The starting nanobody lay against its target, a STAS domain-containing protein from candidate phyla bacteria, using its framework as well as its loops.

Target sequence: MKLYLEKKASYSLLKISGNIYLDDLKELRETMQTLANQNKPLIIDLRNLKNAHYKIGLLLRGIKRLFLKRCLPLKIVCKDPYILTVISLFDYDIVYDTTKDLVSAKNIVELKI

Starting nanobody: EVQLAESGGGLVEPGGSLRLSCAASGRTISNFFVGWGRQAPGKQRELVATITSDGNPRYVDSVKGRFTISRDNAKNTVYLQMNSLKPEDTAVYYCNALSWTDDGPVLFSWGQGTQVTVSS

Co-folded model of the target and the binder:
Amino acid sequence: MKLYLEKKASYSLLKISGNIYLDDLKELRETMQTLANQNKPLIIDLRNLKNAHYKIGLLLRGIKRLFLKRCLPLKIVCKDPYILTVISLFDYDIVYDTTKDLVSAKNIVELKI
Amino acid sequence: EVQLAESGGGLVEPGGSLRLSCAASGRTISNFFVGWGRQAPGKQRELVATITSDGNPRYVDSVKGRFTISRDNAKNTVYLQMNSLKPEDTAVYYCNALSWTDDGPVLFSWGQGTQVTVSS
């Protein structure tokens, strides 16, 4: 698993590439929780994932609830239908927080919060 | 509207076999990405297998070599052949179907699923 974090004035961008194993989920959870504390929207870019442990769906459900509680936008960029199936396993409504491309996600998070 | 119906579950001894069906009605799912998941009592849901619209299967490690996912587009149905069943395969099995549209992804979920029980 490789993480790339880009902090912008109006949002944070977390790009995740390679394979997410079960042991990676603790680091991911801590990273995203820390980003929630920065009081900015988060874009999670999954376009370069090859595979992910299915429990990533539990993690993302929890992070989505955390961002919702803070009234912060959360968007996921994902085009691969396999990865989208994995992340939606525990929260089917996550598809409504998902876009095909990064431009669409940026437009949504940059619309007046 | 697409409706998905899971069937083929039952009680089977360890080492036995079952074939699950995910039958779609309302529209064709031939161009949909289809997945099988399961949930054991008191446990979290887990992914089991997926199949692309062009028939490329994917499996989680715990079922590789024992389970086979396939599709029959003429019957608008996706199958999960389960061989060498173990007590840890006991769960409610459910399917879903996913497609991208111009308005975003569309995800169809199942009803109650189909119970598989593996016990001696």

Numbering runs sequentially along each chain, without an antibody scheme. The binder's F33, L47, T50 and R58 gathered around target Y82, while framework residues Q44 and R45 met target F90. In CDR3, L98, W100 and P105 shared target L84, and L107 and S109 rested against target Y92. All structures and binding effects here were computed, and would need confirming by experiment.

## Round 1: CDR2 and CDR3

The combination T50M, W100Q and S109R was worth a look because it was predicted to impair binding. Binder W100 had lain against target L84 and K100, and glutamine may have been a poor substitute for its broad ring. The variant could not be placed reliably, however, so no single change could be blamed.

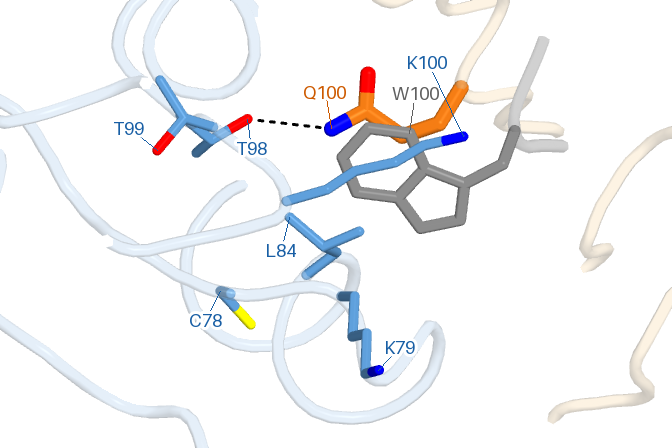
W100Q beside target K79, L84 and K100, with the old side chain gray, the new one orange and the target's residues blue. Each close-up shows one of several predicted models, with close polar atoms joined by dashes; only those that persist from model to model count as bonds in the text.

## Round 2: A threonine and two leucines

When the binder carried T50N, L98W and L107T, its predicted affinity fell. Binder L98 had touched target P81 and L84, and binder L107 target Y92 and V95. Tryptophan might have crowded the first patch and threonine covered the second poorly, but there was no trustworthy pose to check.

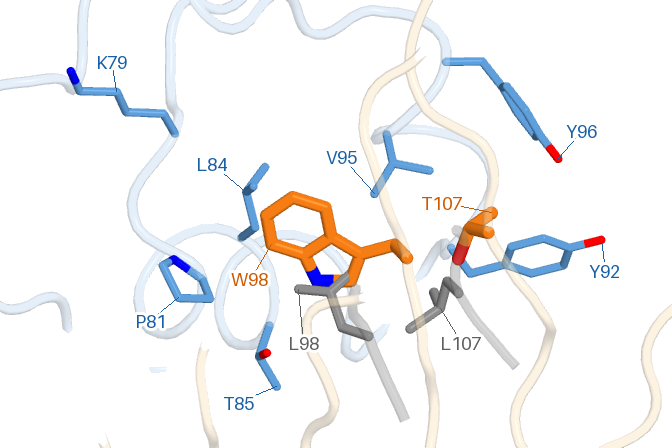
L98W and L107T with target P81, L84, Y92 and V95.

## Round 3: CDR1 and the CDR3 tip

F33D, D102G and G104Y gave a binder predicted to be tighter than the start. The new Y104 reached target T99 and I108, where glycine had made no steady contact, and G102 grazed target K100. Binder D33 kept target P81 but gave up Y82 and T85. Elsewhere, binder R58 gained a salt bridge to target D80, while binder W100 lost its hydrogen bond to the target K79 backbone. The added ring and salt bridge plausibly outweighed the losses, and all three changes were carried forward.

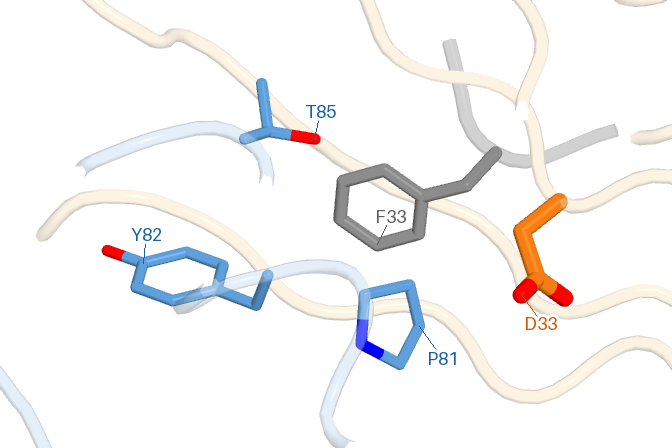
F33D with target P81, Y82 and T85.

## Round 4: Methionine at 105

P105M was instructive because it weakened modelled binding relative to the best design so far. Proline had touched target V95 and T98; methionine kept V95 but traded T98 for L84. Binder F108 joined the interface, yet binder W100, Y104 and L107 slipped off target K79, T99 and Y92, respectively. The long, flexible side chain may have unsettled the loop.

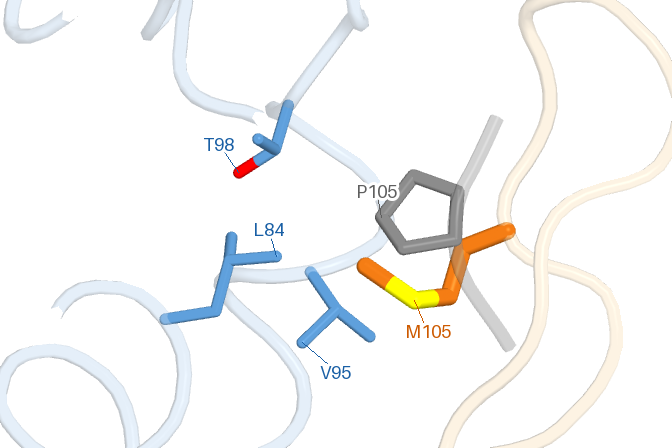
P105M with target L84, V95 and T98.

## Round 5: Positions 33, 58 and 59

With D33E, R58Y and Y59R in place, predicted affinity dropped sharply, and no dependable pose emerged. Binder R58 had paired with target D80, hydrogen-bonded to the target K50 backbone and leaned on target Y82. Tyrosine cannot form that salt bridge, and an arginine next door probably could not stand in, though D33E may also have contributed.

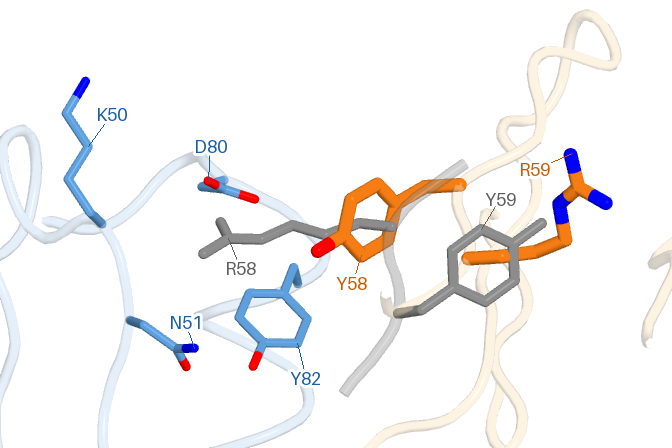
R58Y and Y59R with target K50, D80 and Y82.

## Round 6: Isoleucine at 105

P105I was predicted to bind far more tightly than the best design so far, and was kept. Isoleucine held on to proline's partners, target V95 and T98, and added L84 and Y96. Binder F108 settled against target S88 and Y92 as binder L107 withdrew. Methionine had also recruited F108, so the difference probably lay in shape, with a compact, branched side chain filling this largely nonpolar site without abandoning target T98.

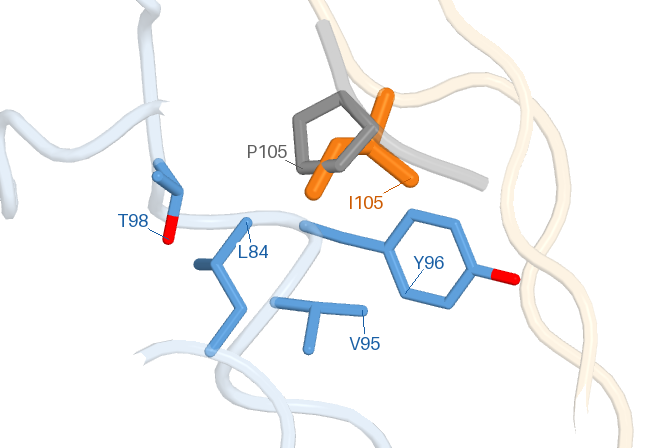
P105I with target L84, V95, Y96 and T98.

## Round 7: Two arginines and an asparagine

T50R, I105R and F108N together deserved attention for severely impairing predicted binding. They put charge where binder T50 had met target P81 and Y82 and where isoleucine had just fitted, and removed the ring lying against target Y92 and V95. A mismatch with these nonpolar surfaces seemed likely, although the variant's placement was uncertain.

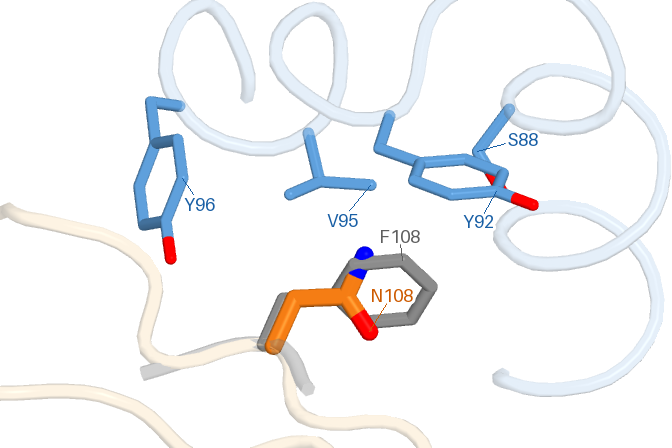
F108N, laid onto the earlier design's pose, with target S88, Y92, V95 and Y96.

## Round 8: A serine and two phenylalanines

Once the binder carried T50S, D103F and Y104F, its computed affinity declined. Lacking threonine's methyl group, S50 only brushed target P81 and Y82. F103 kept the backbone hydrogen bond with target K100 but lost aspartate's bond to target S104, while binder F104 packed much as tyrosine had. Either lost interaction could have mattered.

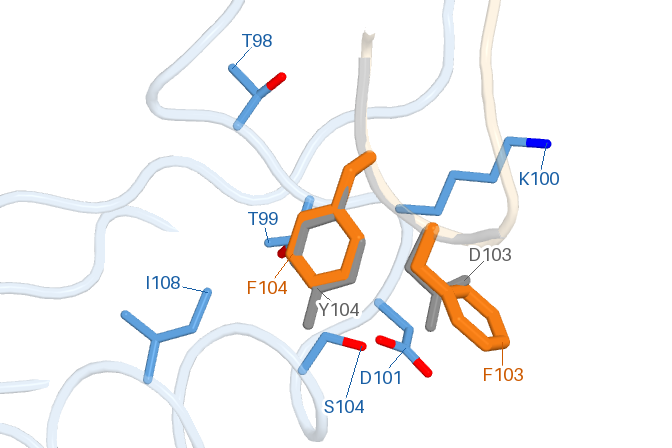
D103F and Y104F with target T99, K100, D101, S104 and I108.

## Round 9: Positions 58, 107 and 108

The R58K, L107V and F108D variant was predicted to be far looser than the best design so far, and had no convincing pose. Binder L107 had scarcely reached target Y96, so suspicion fell on the other changes. Aspartate replaced a ring with a charge beside target Y92 and V95, and lysine lacks arginine's broad hydrogen-bonding head.

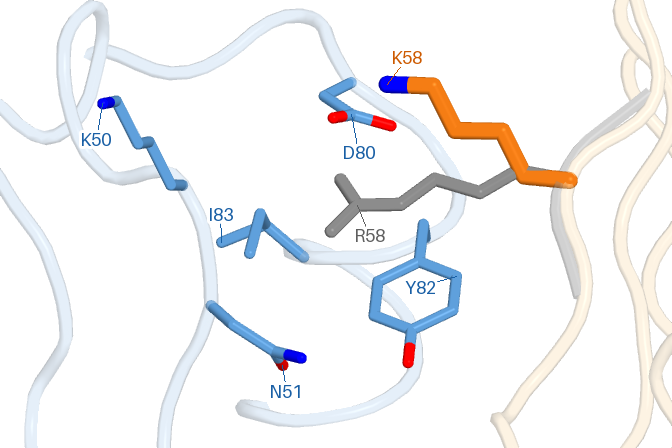
R58K, laid onto the earlier design's pose, with target K50, D80 and Y82.

## Round 10: Along CDR3

T101R, D103S and L107G were informative because they left predicted binding about where it was; they were not adopted. Binder position 101 still had no steady contact, and 107 remained marginal. S103 hydrogen-bonded to target D101 and S104, removing a close approach between like charges. Any benefit may have been offset by the other changes, though the contacts did not show how.

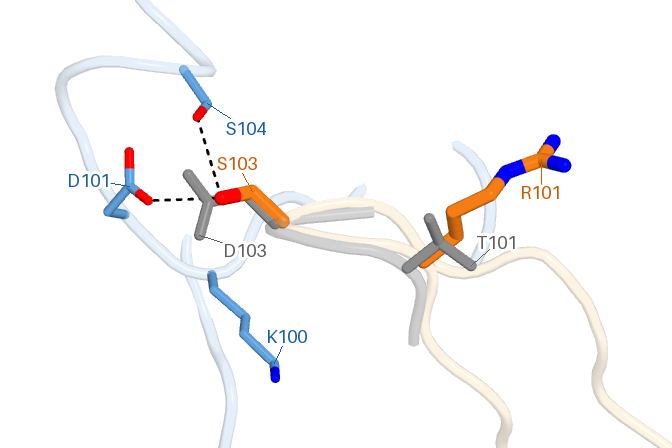
D103S and T101R with target K100, D101 and S104.

## Round 11: Positions 32, 99 and 103

When the binder carried F32L, S99A and D103S, its predicted affinity rose, and this became the best design so far. Binder positions 32 and 99 had no steady target contact before or after. Serine again replaced the likely repulsion from target D101 with a hydrogen bond, preserving the bonds to target K100 and S104. That was the most visible explanation, but D103S was never tried alone, and its companions could have acted through loop shape.

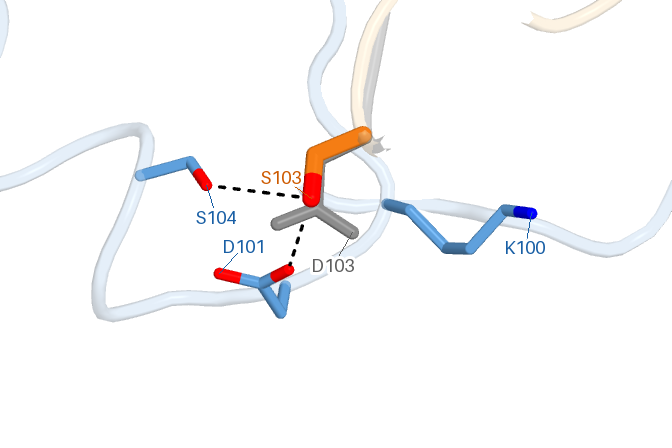
D103S with target K100, D101 and S104.

## Round 12: Larger CDR3 side chains

S103L, L107F and F108Y gave a binder computed to be on par with the best design so far, which stayed in place. Y108 added a hydrogen bond to target S88, and F107 remained peripheral. L103 gave up serine's bonds to target D101 and S104, and binder Q44 lost its bond to the target L89 backbone. Gains and losses may have cancelled.

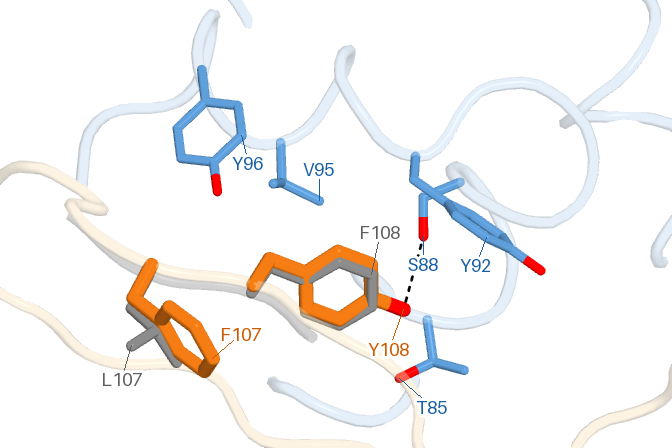
F108Y and L107F with target S88, Y92, V95 and Y96.

## Round 13: An alanine and two tryptophans

T52A, Y59W and F108W merited a look because they reduced predicted binding. A52 nearly lost touch with target P81, and W59 only skimmed target Y82, as tyrosine had. W108 extended to target T85, but binder L98 came off target L84 and binder I105 off target T98. The larger ring may have displaced its neighbours.

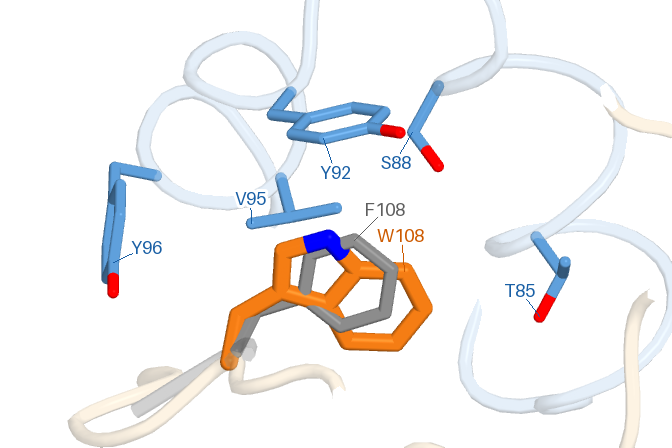
F108W with target T85, S88, Y92 and V95.

## Round 14: Positions 52, 100 and 102

With T52S, W100Q and G102I, the binder's expected affinity fell steeply, and its position could not be established. Binder W100 had spanned target K79, L84, T99 and K100, a surface glutamine would struggle to cover. Both variants containing W100Q fared poorly, suggesting that the ring mattered, although neither isolated it.

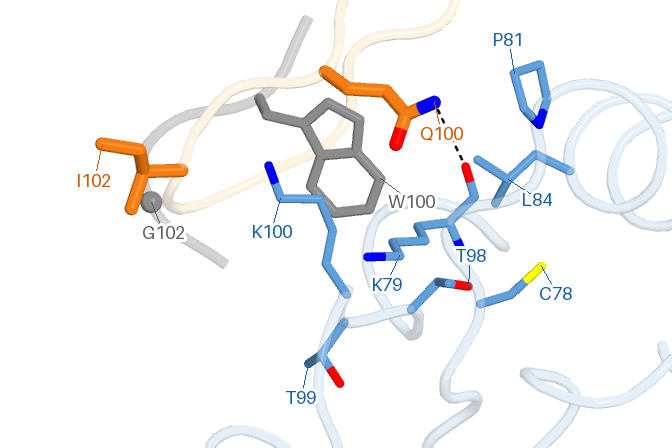
W100Q and G102I with target K79, L84, T99 and K100.

## Round 15: Histidine at 58

R58H left the binder looser, by prediction, than the best design so far. Histidine still lay against target Y82 but lost both the salt bridge to target D80 and the hydrogen bond to the target K50 backbone. This lone change gave the clearest sign that arginine's reach and charge were useful here.

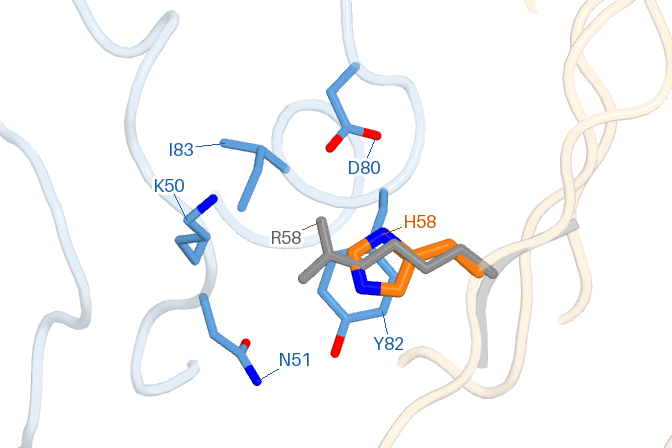
R58H with target K50, D80 and Y82.

## Round 16: Three phenylalanines

Y59F, L98F and L107F were notable for greatly weakening predicted binding. F59 and F107 stayed at the fringe, while F98 kept target L84 and added P81. Binder R45, N96 and W110 gained contacts around target T85 and L89, but binder I105 lost target T98 and binder Q44 its bond to the target L89 backbone. Extra bulk may have shifted the fit, though the contacts did not explain so large a drop.

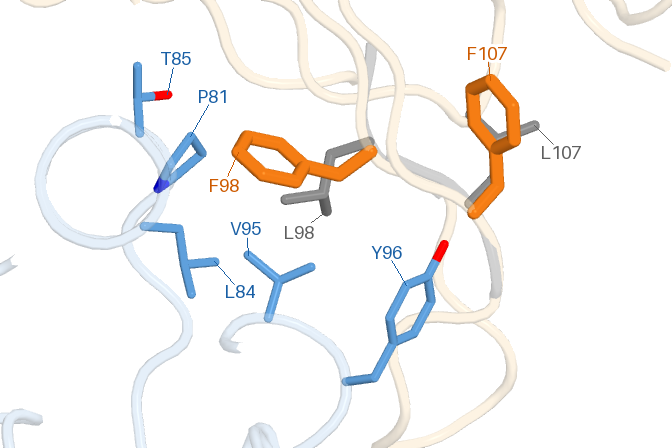
L98F and L107F with target P81, L84, V95 and Y96.

## The resulting design

The best design overall came from round 11 and was predicted to bind far more tightly than the start, with a confidently modelled interface. It carried F32L, F33D, S99A, D102G, D103S, G104Y and P105I.

Final sequence: EVQLAESGGGLVEPGGSLRLSCAASGRTISNLDVGWGRQAPGKQRELVATITSDGNPRYVDSVKGRFTISRDNAKNTVYLQMNSLKPEDTAVYYCNALAWTGSYIVLFSWGQGTQVTVSS

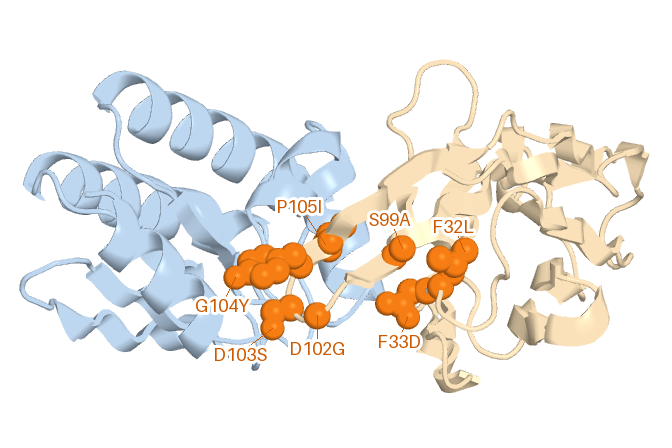
The whole final complex, with the target pale blue, the binder pale orange and side chains that differ from the start as orange spheres.

## What this target wanted

The predictions favored a closely fitted, largely hydrophobic CDR3. The firmest evidence was for isoleucine at binder position 105, against target L84, V95, Y96 and T98. Around it, they favored tryptophan at 100, tyrosine at 104 reaching target T99 and I108, and phenylalanine, or perhaps tyrosine, at 108 against target Y92 and V95. At binder position 103, a small neutral hydrogen-bonding side chain appeared to suit target D101.

Outside CDR3, the favored binder kept R58 for target D80 and the K50 backbone, and threonines at 50 and 52 against target P81. Its framework residues Q44, R45, L47, V60 and W110 lay along the target from Y82 to Y92.

The predictions disfavored methionine at binder position 105 and histidine at 58. Less certainly, since the changes came in groups, they argued against charged or small polar side chains at 105 and 108, losing the ring at 100, and extra bulk at 98 or tryptophan at 108.